# Design review of a nanobody against a DUF4265 protein

The target is a DUF4265 domain-containing protein from Gammaproteobacteria.

Target sequence: MNQSGDEMTRHQRIVFRLERDEDGYPPSDYERLWAKPLPGGNYLIDNIPFFVMGISAGDEVSVRNEDGELIFDRLIKRSGASTFRLIPVDPSDSEKFRADFEALGCSVECHRRLGLIAASVPEFAPIQPFLDYLVEGQEKGVFDVEEGALRHELAV

Starting nanobody, numbered sequentially along the chain: QVQLVESGGGLVQAGGSLRLSCAASGFTDNVRLMNWFRRAPGKEREFVAAINLPVGLIVYTDSVQGRFTISRDHAKNTVSLQMNSLRPEDTAVYYCAALEVGHSHAEVYWGQGTRVTVSA

Computed backbone of the complex, before any changes:
């Protein structure tokens, strides 16, 4: 365990407050995201959000320090990655959906306890094949979808 | 480290054809997409075509659909762009790009570009 390692490889957690709807979703008041420090005191988000809205991996954010915790302050620069979350209707399909998203060029993280799949569509990957996959899955009723952040431009 | 070298650009009259090639080296199993982009004089770089390496899914921008064909030669680790029915508006520097997809982010590797000029 290296607690005093290289500054450029040291990750920090940034706390994001979540707004819960009347059904209690998301099931937590906070989400903590890993981030790398930047020169000048801002941070780059370094994982795919499961709950926070409007934030993608690679975003540059500012923080406030409150008693040793880094609290999200505001979005400084948007990355070009788009973020989506999926809940499979049948949890046994989760591995298939993960593999399909990775094959389409997405980075994927899975929340095993809640059965969520978070996908990041990189800036330079074409988004339309991914959107077509999502539409087909929703039409077949095999998963529910949430758009966390849309950074790609869509064709009409 | 991924390295990309484009070739095959040149001067051609409208209605003609060119074949671009992108020779790639240093690929890891995490390289998932090979793309062509282009930049016309005075314009932003725009997407042209992509091939998904694991499954072979192909995407084109609308303006080249039916005229351009992207293909991959697995043995030679090359990606090609066959450009038919060329128009003056296809004039641009064409760039090959490889997308290496990591755990939570992607790295993009660019070639230096090859110039295509389509004369009326």
């Amino acid at each position: 365990m290296n607690q005093s390692g290289d500054e450029m490889t040291r990750h920090q957690r940034i706390v994001f407050r979540l707004e819960r709807d009347e059904d209690g979703y998301p099931p937590s008041d906070y989400e903590r995201l890993w981030a790398k420090p930047l020169p000048g005191g801002n941070y780059l988000i370094d994982n795919i959000p499961f709950f926070v809205m409007g934030i993608s991996a690679g975003d540059e954010v500012s923080v406030r320090n409150e008693d040793g915790e880094l609290i999200f302050d505001r979005l400084i620069k948007r990355s070009g990655a788009s973020t989506f979350r999926l809940i499979p209707v049948d949890p046994s399909d989760s591995e298939k959906f993960r593999a399909d998203f990775e094959a389409l060029g997405c980075s994927v993280e899975c929340h095993r306890r809640l059965g969520l799949i978070a996908a990041s569509v990189p800036e330079f990957a074409p988004i339309q094949p991914f959107l077509d996959y999502l539409v087909e899955g929703q039409e077949k009723g095999v998963f529910d979808v949430e758009e966390g952040a849309l950074r790609h431009e869509l064709a009409v | 480290q991924v390295q990309l070298v484009e070739s095959g650009g040149g001067l051609v009259q409208a209605g003609g054809s060119l074949r671009l090639s992108c020779a790639a080296s240093g690929f890891t199993d995490n390289v998932r997409l090979m793309n062509w982009f282009r930049r016309a004089p005075g314009k932003e770089r725009e997407f042209v075509a992509a091939i998904n390496l694991p499954v072979g899914l192909i995407v084109y921008t609308d303006s080249v659909q039916g005229r351009f064909t992207i293909s991959r030669d697995h043995a030679k680790n090359t990606v090609s762009l066959q450009m038919n029915s060329l128009r003056p508006e296809d004039t641009a520097v064409y760039y090959c790009a490889a997308l290496e997809v990591g755990h939570s982010h992607a790295e993009v590797y660019w070639g230096q570009g090859t110039r295509v000029t389509v004369s009326a």

All structures and outcomes here are computed predictions, plausible but unconfirmed by measurement.

## CDR3 around target Asp46, Ser107 and Pro122

The first trial is Ser104Thr in the nanobody's CDR3, where the serine hydrogen-bonds to target Asp46, including its backbone, and rests against target Asn47. The modelled interface improves, and the change is kept. Threonine lies against target Asn47 and Glu109 without those hydrogen bonds, so its extra methyl group may help through a closer fit.

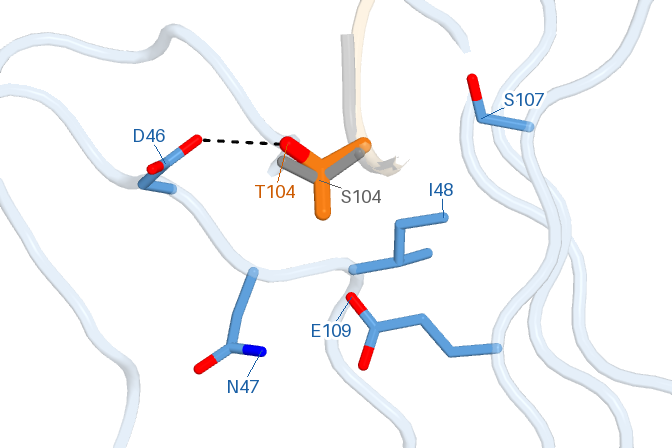
Ser104Thr, with the old side chain in gray, the new one in orange, and target Asp46, Asn47 and Glu109 among the residues in blue. Here and below, any dashes link polar atoms that lie close in one sampled model; some don't hold up in repeat predictions, and the text doesn't count them.

Ala106Lys replaces a CDR3 alanine that sits against target Pro122. The change is predicted to be severely damaging, and the running best stands. The variant has no reliable placement on the target, so its contacts are unknown. A long, charged side chain is probably hard to fit where a methyl group meets the proline ring.

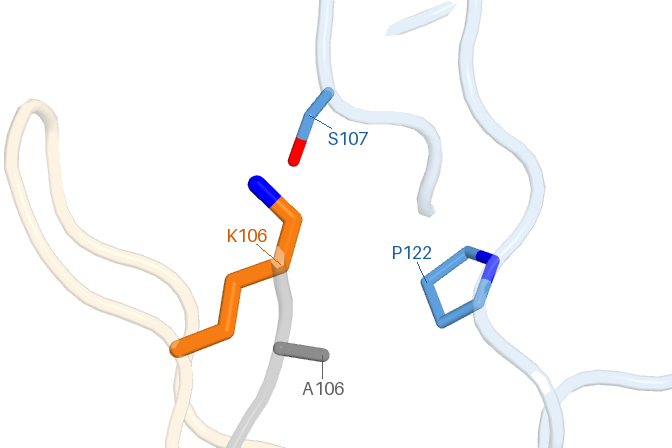
Ala106Lys, laid onto the earlier design's pose, with target Ser107 and Pro122.

Next door, His105Tyr alters a binder residue whose backbone hydrogen-bonds to target Ser107. Predicted binding weakens sharply, and histidine stays. No dependable complex emerges. Tyrosine could in principle make the same backbone bond, so that contact alone does not explain the result.

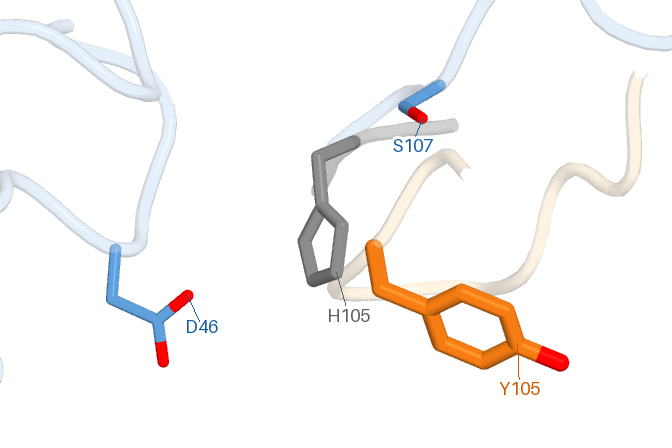
His105Tyr beside target Asp46 and Ser107.

## The target's Glu102–Leu104 helix and Pro122–Pro126 loop

Arg32Asn shortens a CDR1 residue that, in the running best, only grazes target Glu102 and Gly105. The modelled interface deteriorates badly, so arginine is retained. The variant's position on the target is uncertain. In the starting design this arginine hydrogen-bonds to the backbone of target Glu102, which suggests that its reach or charge matters more than its light contact implies.

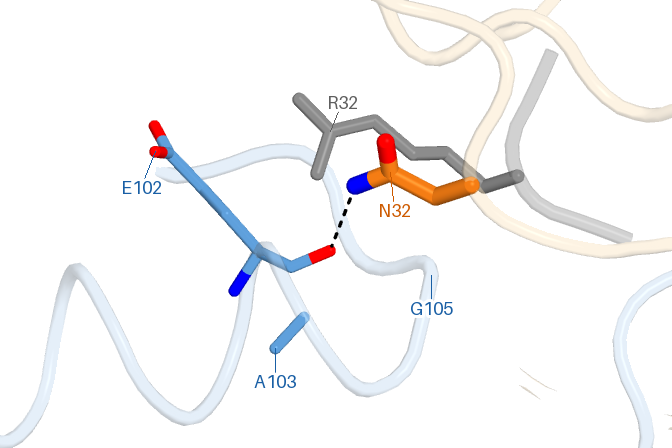
Arg32Asn with target Glu102, Ala103 and Gly105.

Leu33Ile, also in CDR1, changes a leucine lying against target Ala125 and Pro126. This is predicted to be advantageous and joins the running best. Isoleucine touches the same residues, so no new partner accounts for the gain. Branching closer to the backbone may simply give a hydrophobic shape better suited to this target loop.

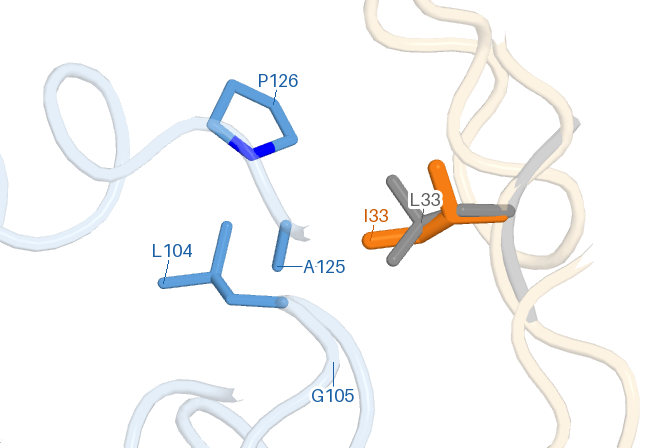
Leu33Ile among target Leu104, Gly105, Ala125 and Pro126.

Leu99Phe puts an aromatic ring in place of a CDR3 leucine that nestles against target Pro122, Phe124 and Ala125. It is predicted to weaken binding greatly and is dropped. The model finds no convincing bound arrangement. Both side chains are hydrophobic, so the likely problem is shape: a broad, rigid ring may not fit the space leucine occupies.

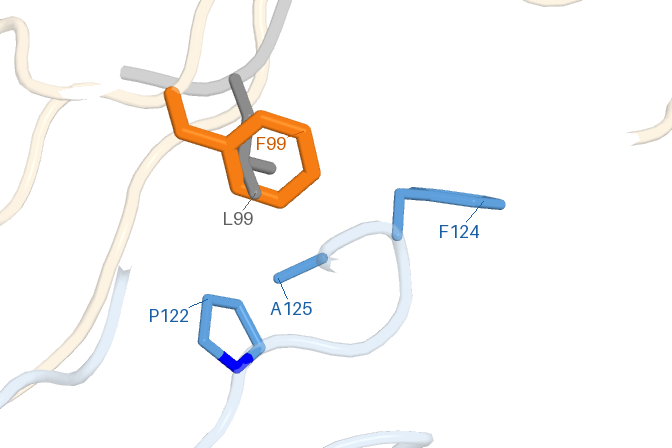
Leu99Phe with target Pro122, Phe124 and Ala125.

In CDR2, Val55Leu lengthens a side chain that just brushes target Ala103. The change is predicted to strengthen binding, and the running best now carries Leu33Ile + Val55Leu + Ser104Thr. Leucine settles against both Ala103 and Leu104 of the target helix. Its added length probably lets it cover nonpolar surface that valine scarcely reaches.

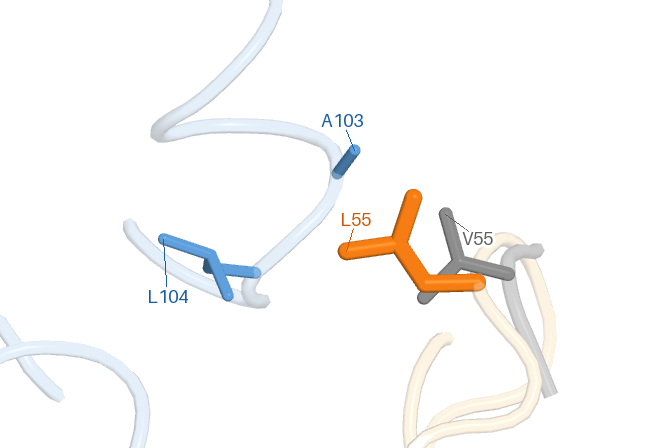
Val55Leu next to target Ala103 and Leu104.

## CDR3 along the target's Ser107–Glu109 strand

Thr104Lys changes the binder threonine that, in the model of the current running best, touches and hydrogen-bonds to target Asp46. The modelled interface deteriorates greatly, and threonine stays. Lysine lies against target Asn47 and Glu109 but forms no salt bridge. Elsewhere, binder Asn52 loses its bond to the target Leu104 backbone, while binder Leu99 and Val101 part from target Phe124 and Ser107, respectively. Accommodating the long side chain seems to shift the nanobody as a whole.

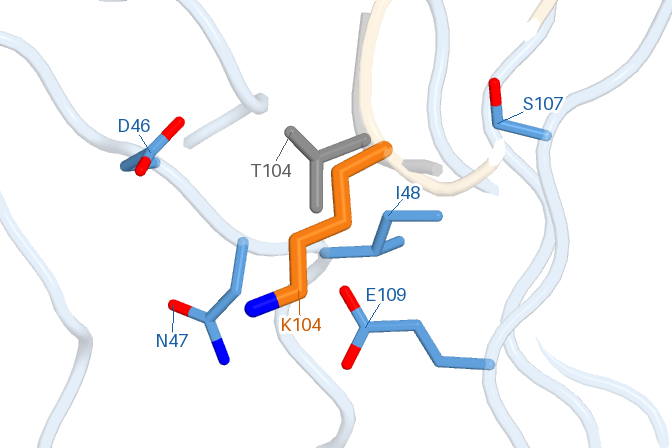
Thr104Lys with target Asp46, Asn47, Ser107 and Glu109.

Val101Leu enlarges a CDR3 residue in contact with target Gly105 and Ser107. It is predicted to be tolerated, with no clear gain or loss, so the running best keeps valine. Leucine still touches target Ser107 and trades Gly105 for Glu102 and Cys106. There appears to be room here for either aliphatic side chain.

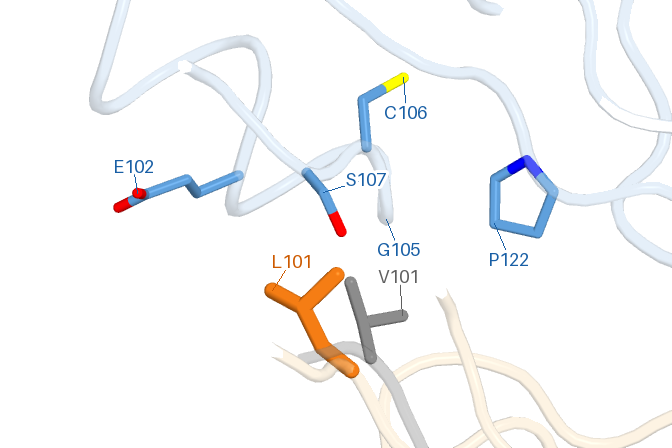
Val101Leu alongside target Glu102, Gly105, Cys106 and Ser107.

## CDR2 facing target Ala103, Leu104 and Pro126

Ala50Tyr + Leu55Arg alters two CDR2 residues: the alanine touches target Pro126, and the leucine covers target Ala103 and Leu104. Together they are predicted to be highly damaging, and neither is kept. Tyrosine contacts target Pro126 and Pro129, while arginine retains target Ala103, gives up Leu104 and forms a salt bridge with target Asp100.

Other contacts rearrange. Binder Ile33 moves from target Ala125 and Pro126 to Gly105, binder Val59 loses target Pro126, and binder Leu57 picks up target Pro129. The tyrosine may wedge the target loop away, or the lost leucine packing may matter; this trial cannot separate the two. A new salt bridge evidently does not guarantee a better design.

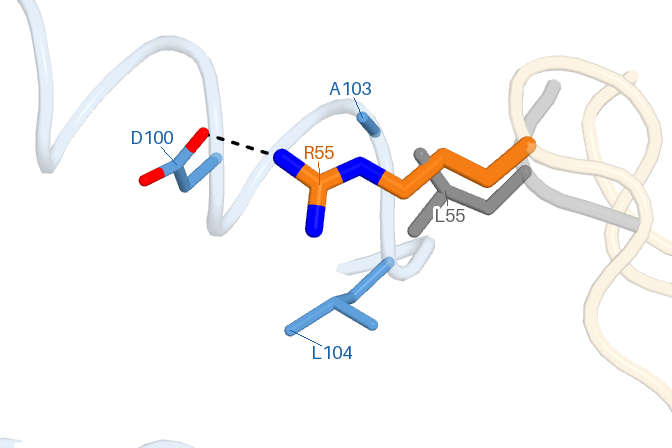
Leu55Arg with target Asp100, Ala103 and Leu104.

Asn52Met + Val108Phe replaces a CDR2 asparagine that hydrogen-bonds to the backbone of target Ala103 and Leu104, and a CDR3 valine that leans on target Phe124. Binding is predicted to weaken drastically, and the pair is set aside. No trustworthy placement results. Methionine cannot reproduce the amide's hydrogen bonds, and phenylalanine may crowd the target's ring, so either or both could be responsible.

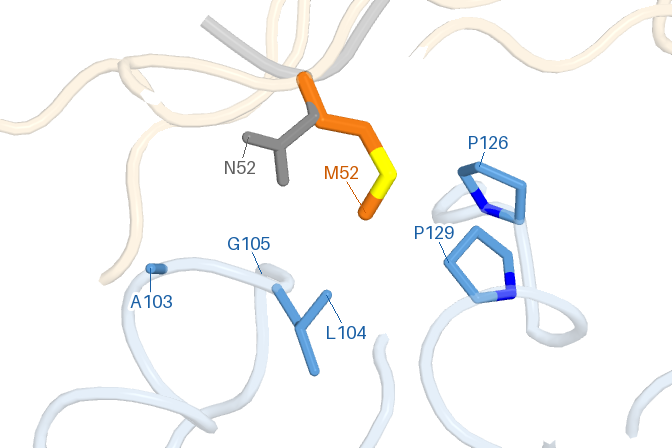
Asn52Met near target Ala103, Leu104, Gly105 and Pro126.

Asn52Val changes that same backbone-bonding asparagine on its own. The modelled interface deteriorates markedly, leaving the running best as it is. Valine touches target Leu104 but makes no hydrogen bonds. Binder Leu57 gains target Pro129, yet binder Leu55, Leu99 and Val101 lose target Leu104, Pro122 and Ser107, respectively. Helix ends often expose backbone carbonyls, and the asparagine probably anchors CDR2 by satisfying them, which a nonpolar side chain cannot do.

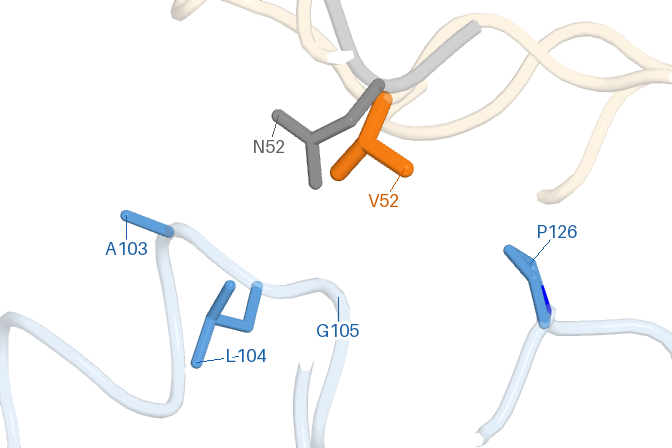
Asn52Val with target Ala103, Leu104, Gly105 and Pro126.

## The target loops around Asp46 and Phe124

Thr104Arg exchanges the CDR3 threonine bonded to target Asp46 for a long, basic residue. The change is predicted to be very damaging and is not adopted. Arginine lies against target Asp46 and Asn47 without a salt bridge. Binder Arg32 loses a hydrogen bond to the target Glu102 backbone, and binder Phe47 and Leu99 lose target Pro126 and Phe124, respectively. As with lysine, bulk seems to outweigh any attraction to the nearby acidic residues.

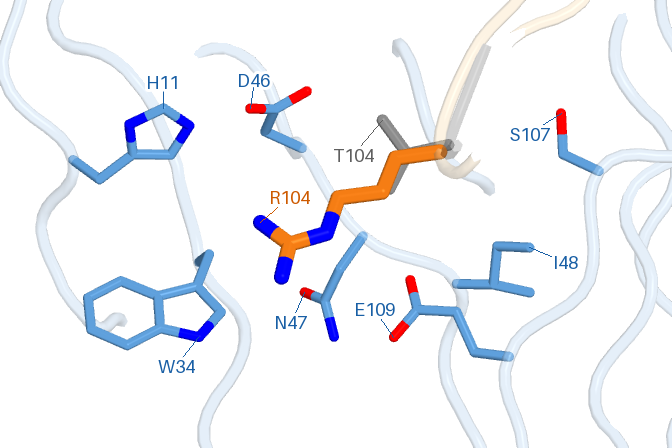
Thr104Arg with target residues including Trp34, Asp46, Asn47 and Glu109.

Leu99Arg introduces a charge where the binder leucine meets target Pro122, Phe124 and Ala125. Predicted binding is far weaker, so leucine remains. The model cannot settle on a bound position. Burying a charge against this nonpolar patch is likely costly, and arginine, like phenylalanine, may also be too large.

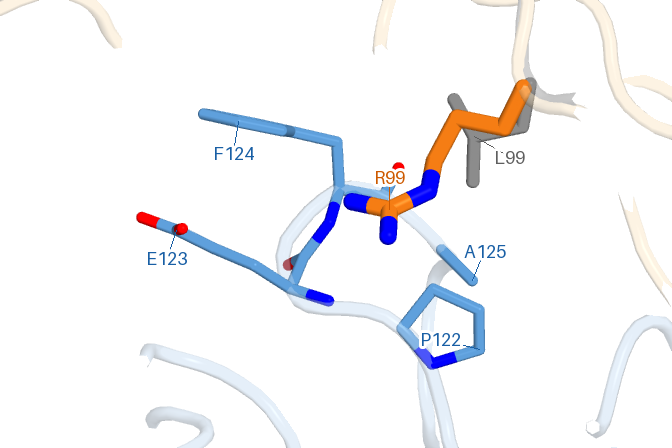
Leu99Arg, overlaid on the earlier design's pose, with target Pro122, Glu123, Phe124 and Ala125.

Ala106Leu places a larger hydrophobic group at the binder alanine that touches target Pro122. This is predicted to be severely damaging, and alanine is retained. There is no reliable complex to inspect. Since uncharged leucine and charged lysine both fare poorly, size is the more likely limit here.

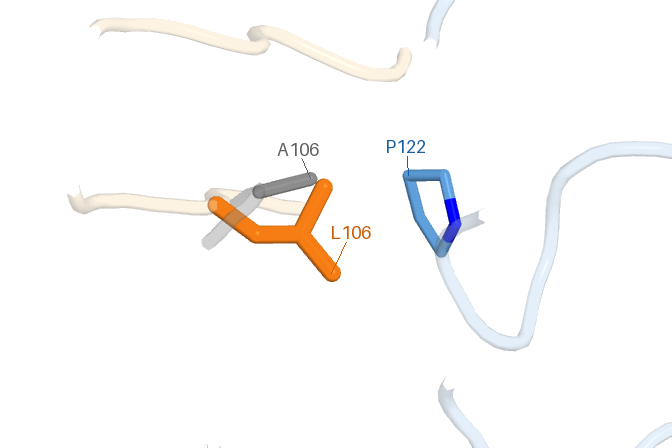
Ala106Leu beside target Pro122.

With Thr104His, an imidazole ring replaces the binder side chain that contacts and hydrogen-bonds to target Asp46. The modelled interface deteriorates, though less than with lysine or arginine, and the change is dropped. Histidine hydrogen-bonds to target Glu109, but binder Asn52 loses its bond to the target Leu104 backbone and binder Leu99 loses target Phe124. That last loss recurs with all three large replacements, suggesting that bulk here unseats other parts of CDR3.

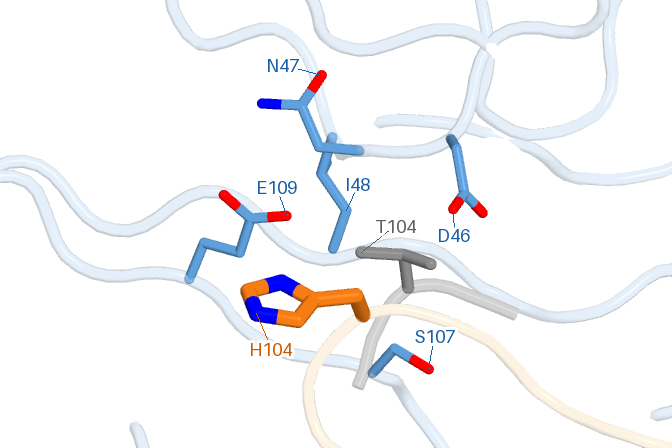
Thr104His among target Asp46, Asn47, Ser107 and Glu109.

Pro54Leu + Val108Tyr changes a CDR2 proline that lightly touches target Ala103 and the CDR3 valine against target Phe124. The pair is predicted to weaken binding substantially, and neither is carried forward. Leucine rests on target Ala103, which binder Arg32 now also reaches. Tyrosine keeps the contact with target Phe124 and hydrogen-bonds to the backbone of target Glu123 and Phe124.

However, binder Phe47 loses target Pro126, binder Leu99 loses target Phe124, and binder Asn52 loses its bond to target Leu104. The local gains seem to come at the cost of the overall fit. Neither change is tested alone, so neither can be blamed individually.

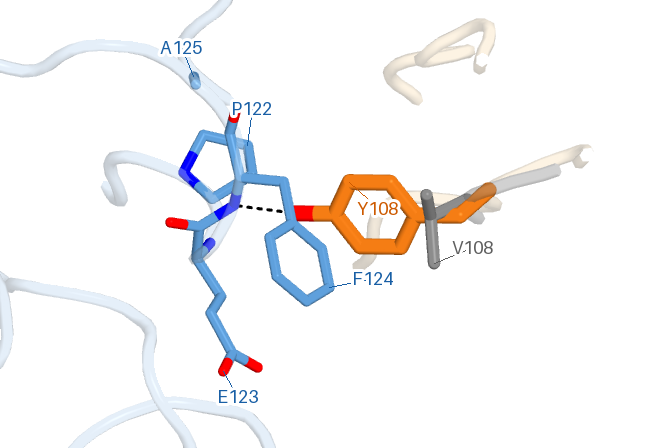
Val108Tyr with target Pro122, Glu123, Phe124 and Ala125.

Ala50Ser + Thr104Ala adds a hydroxyl to the CDR2 alanine on target Pro126 and trims the CDR3 threonine bonded to target Asp46. The modelled interface improves, and both changes enter the running best. Serine still touches target Pro126, alanine sits against target Asn47, and binder Ile33 loses target Pro126. These contacts do not readily explain the gain, and its source within the pair is unknown. They do suggest that binder position 104 can do without a hydrogen bond to target Asp46.

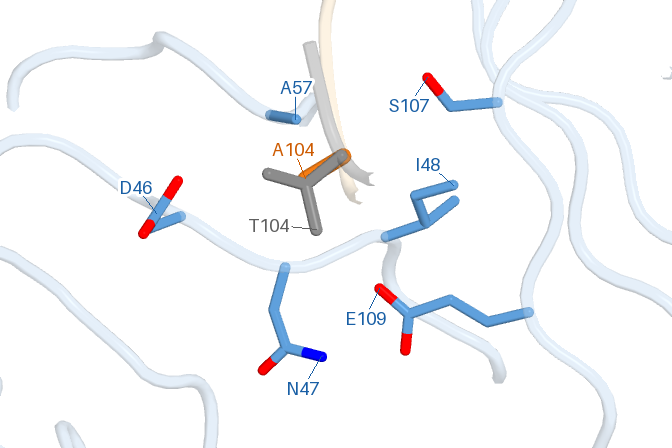
Thr104Ala with target Asp46, Asn47, Ile48 and Glu109.

## The whole interface

The best design overall is Leu33Ile + Ala50Ser + Val55Leu + Ser104Ala relative to the start. Its interface is modelled with confidence and is predicted to be far better than the starting one.

Its sequence: QVQLVESGGGLVQAGGSLRLSCAASGFTDNVRIMNWFRRAPGKEREFVASINLPLGLIVYTDSVQGRFTISRDHAKNTVSLQMNSLRPEDTAVYYCAALEVGHAHAEVYWGQGTRVTVSA

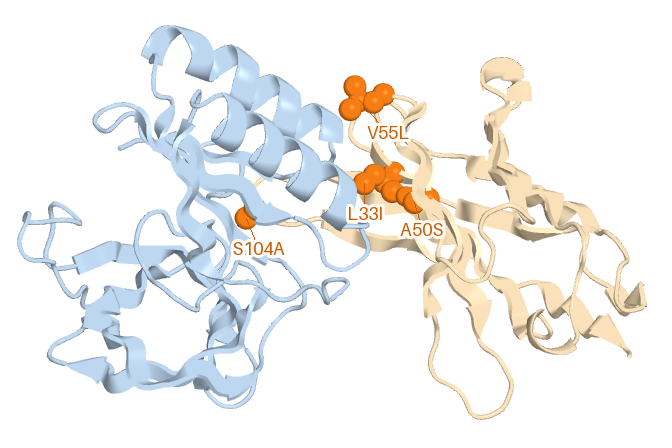
The whole final complex, with the target in pale blue, the binder in pale orange and the side chains that differ from the start as orange spheres.

The predictions favor close hydrophobic coverage of the target's Pro122–Pro126 loop. Binder Phe37, Leu99, Val108 and Trp110 surround target Phe124, whose backbone bonds to binder Asn35. Binder Ile33, preferred over leucine, meets target Ala125, while binder Phe47, Ser50 and Val59 cover target Pro126. Against target Pro122, the favored binder residues are leucine at 99 and a small alanine at 106.

At the target helix, the predictions favor hydrogen bonds to the backbone from binder Arg32 and Asn52, with leucine at 55 reaching the nonpolar surface alongside. In CDR3, the backbones of Gly102 and His105 bond to target Ser107, and binder His103 bonds to the backbone of target Asp46. Binder position 101 accepts valine or leucine, and 104 does best with a small residue such as threonine or alanine.

The binder changes to avoid, on these predictions, are large or basic side chains at 104 and 106, phenylalanine or arginine at 99, tyrosine at 105, asparagine at 32 and nonpolar replacements for Asn52. Aromatics at 50 and 108, leucine at 54 and arginine at 55 are suspect, though seen only in pairs. Throughout, the predictions favor modest changes in shape that preserve the existing fit over large side chains that gain a contact locally and lose others elsewhere.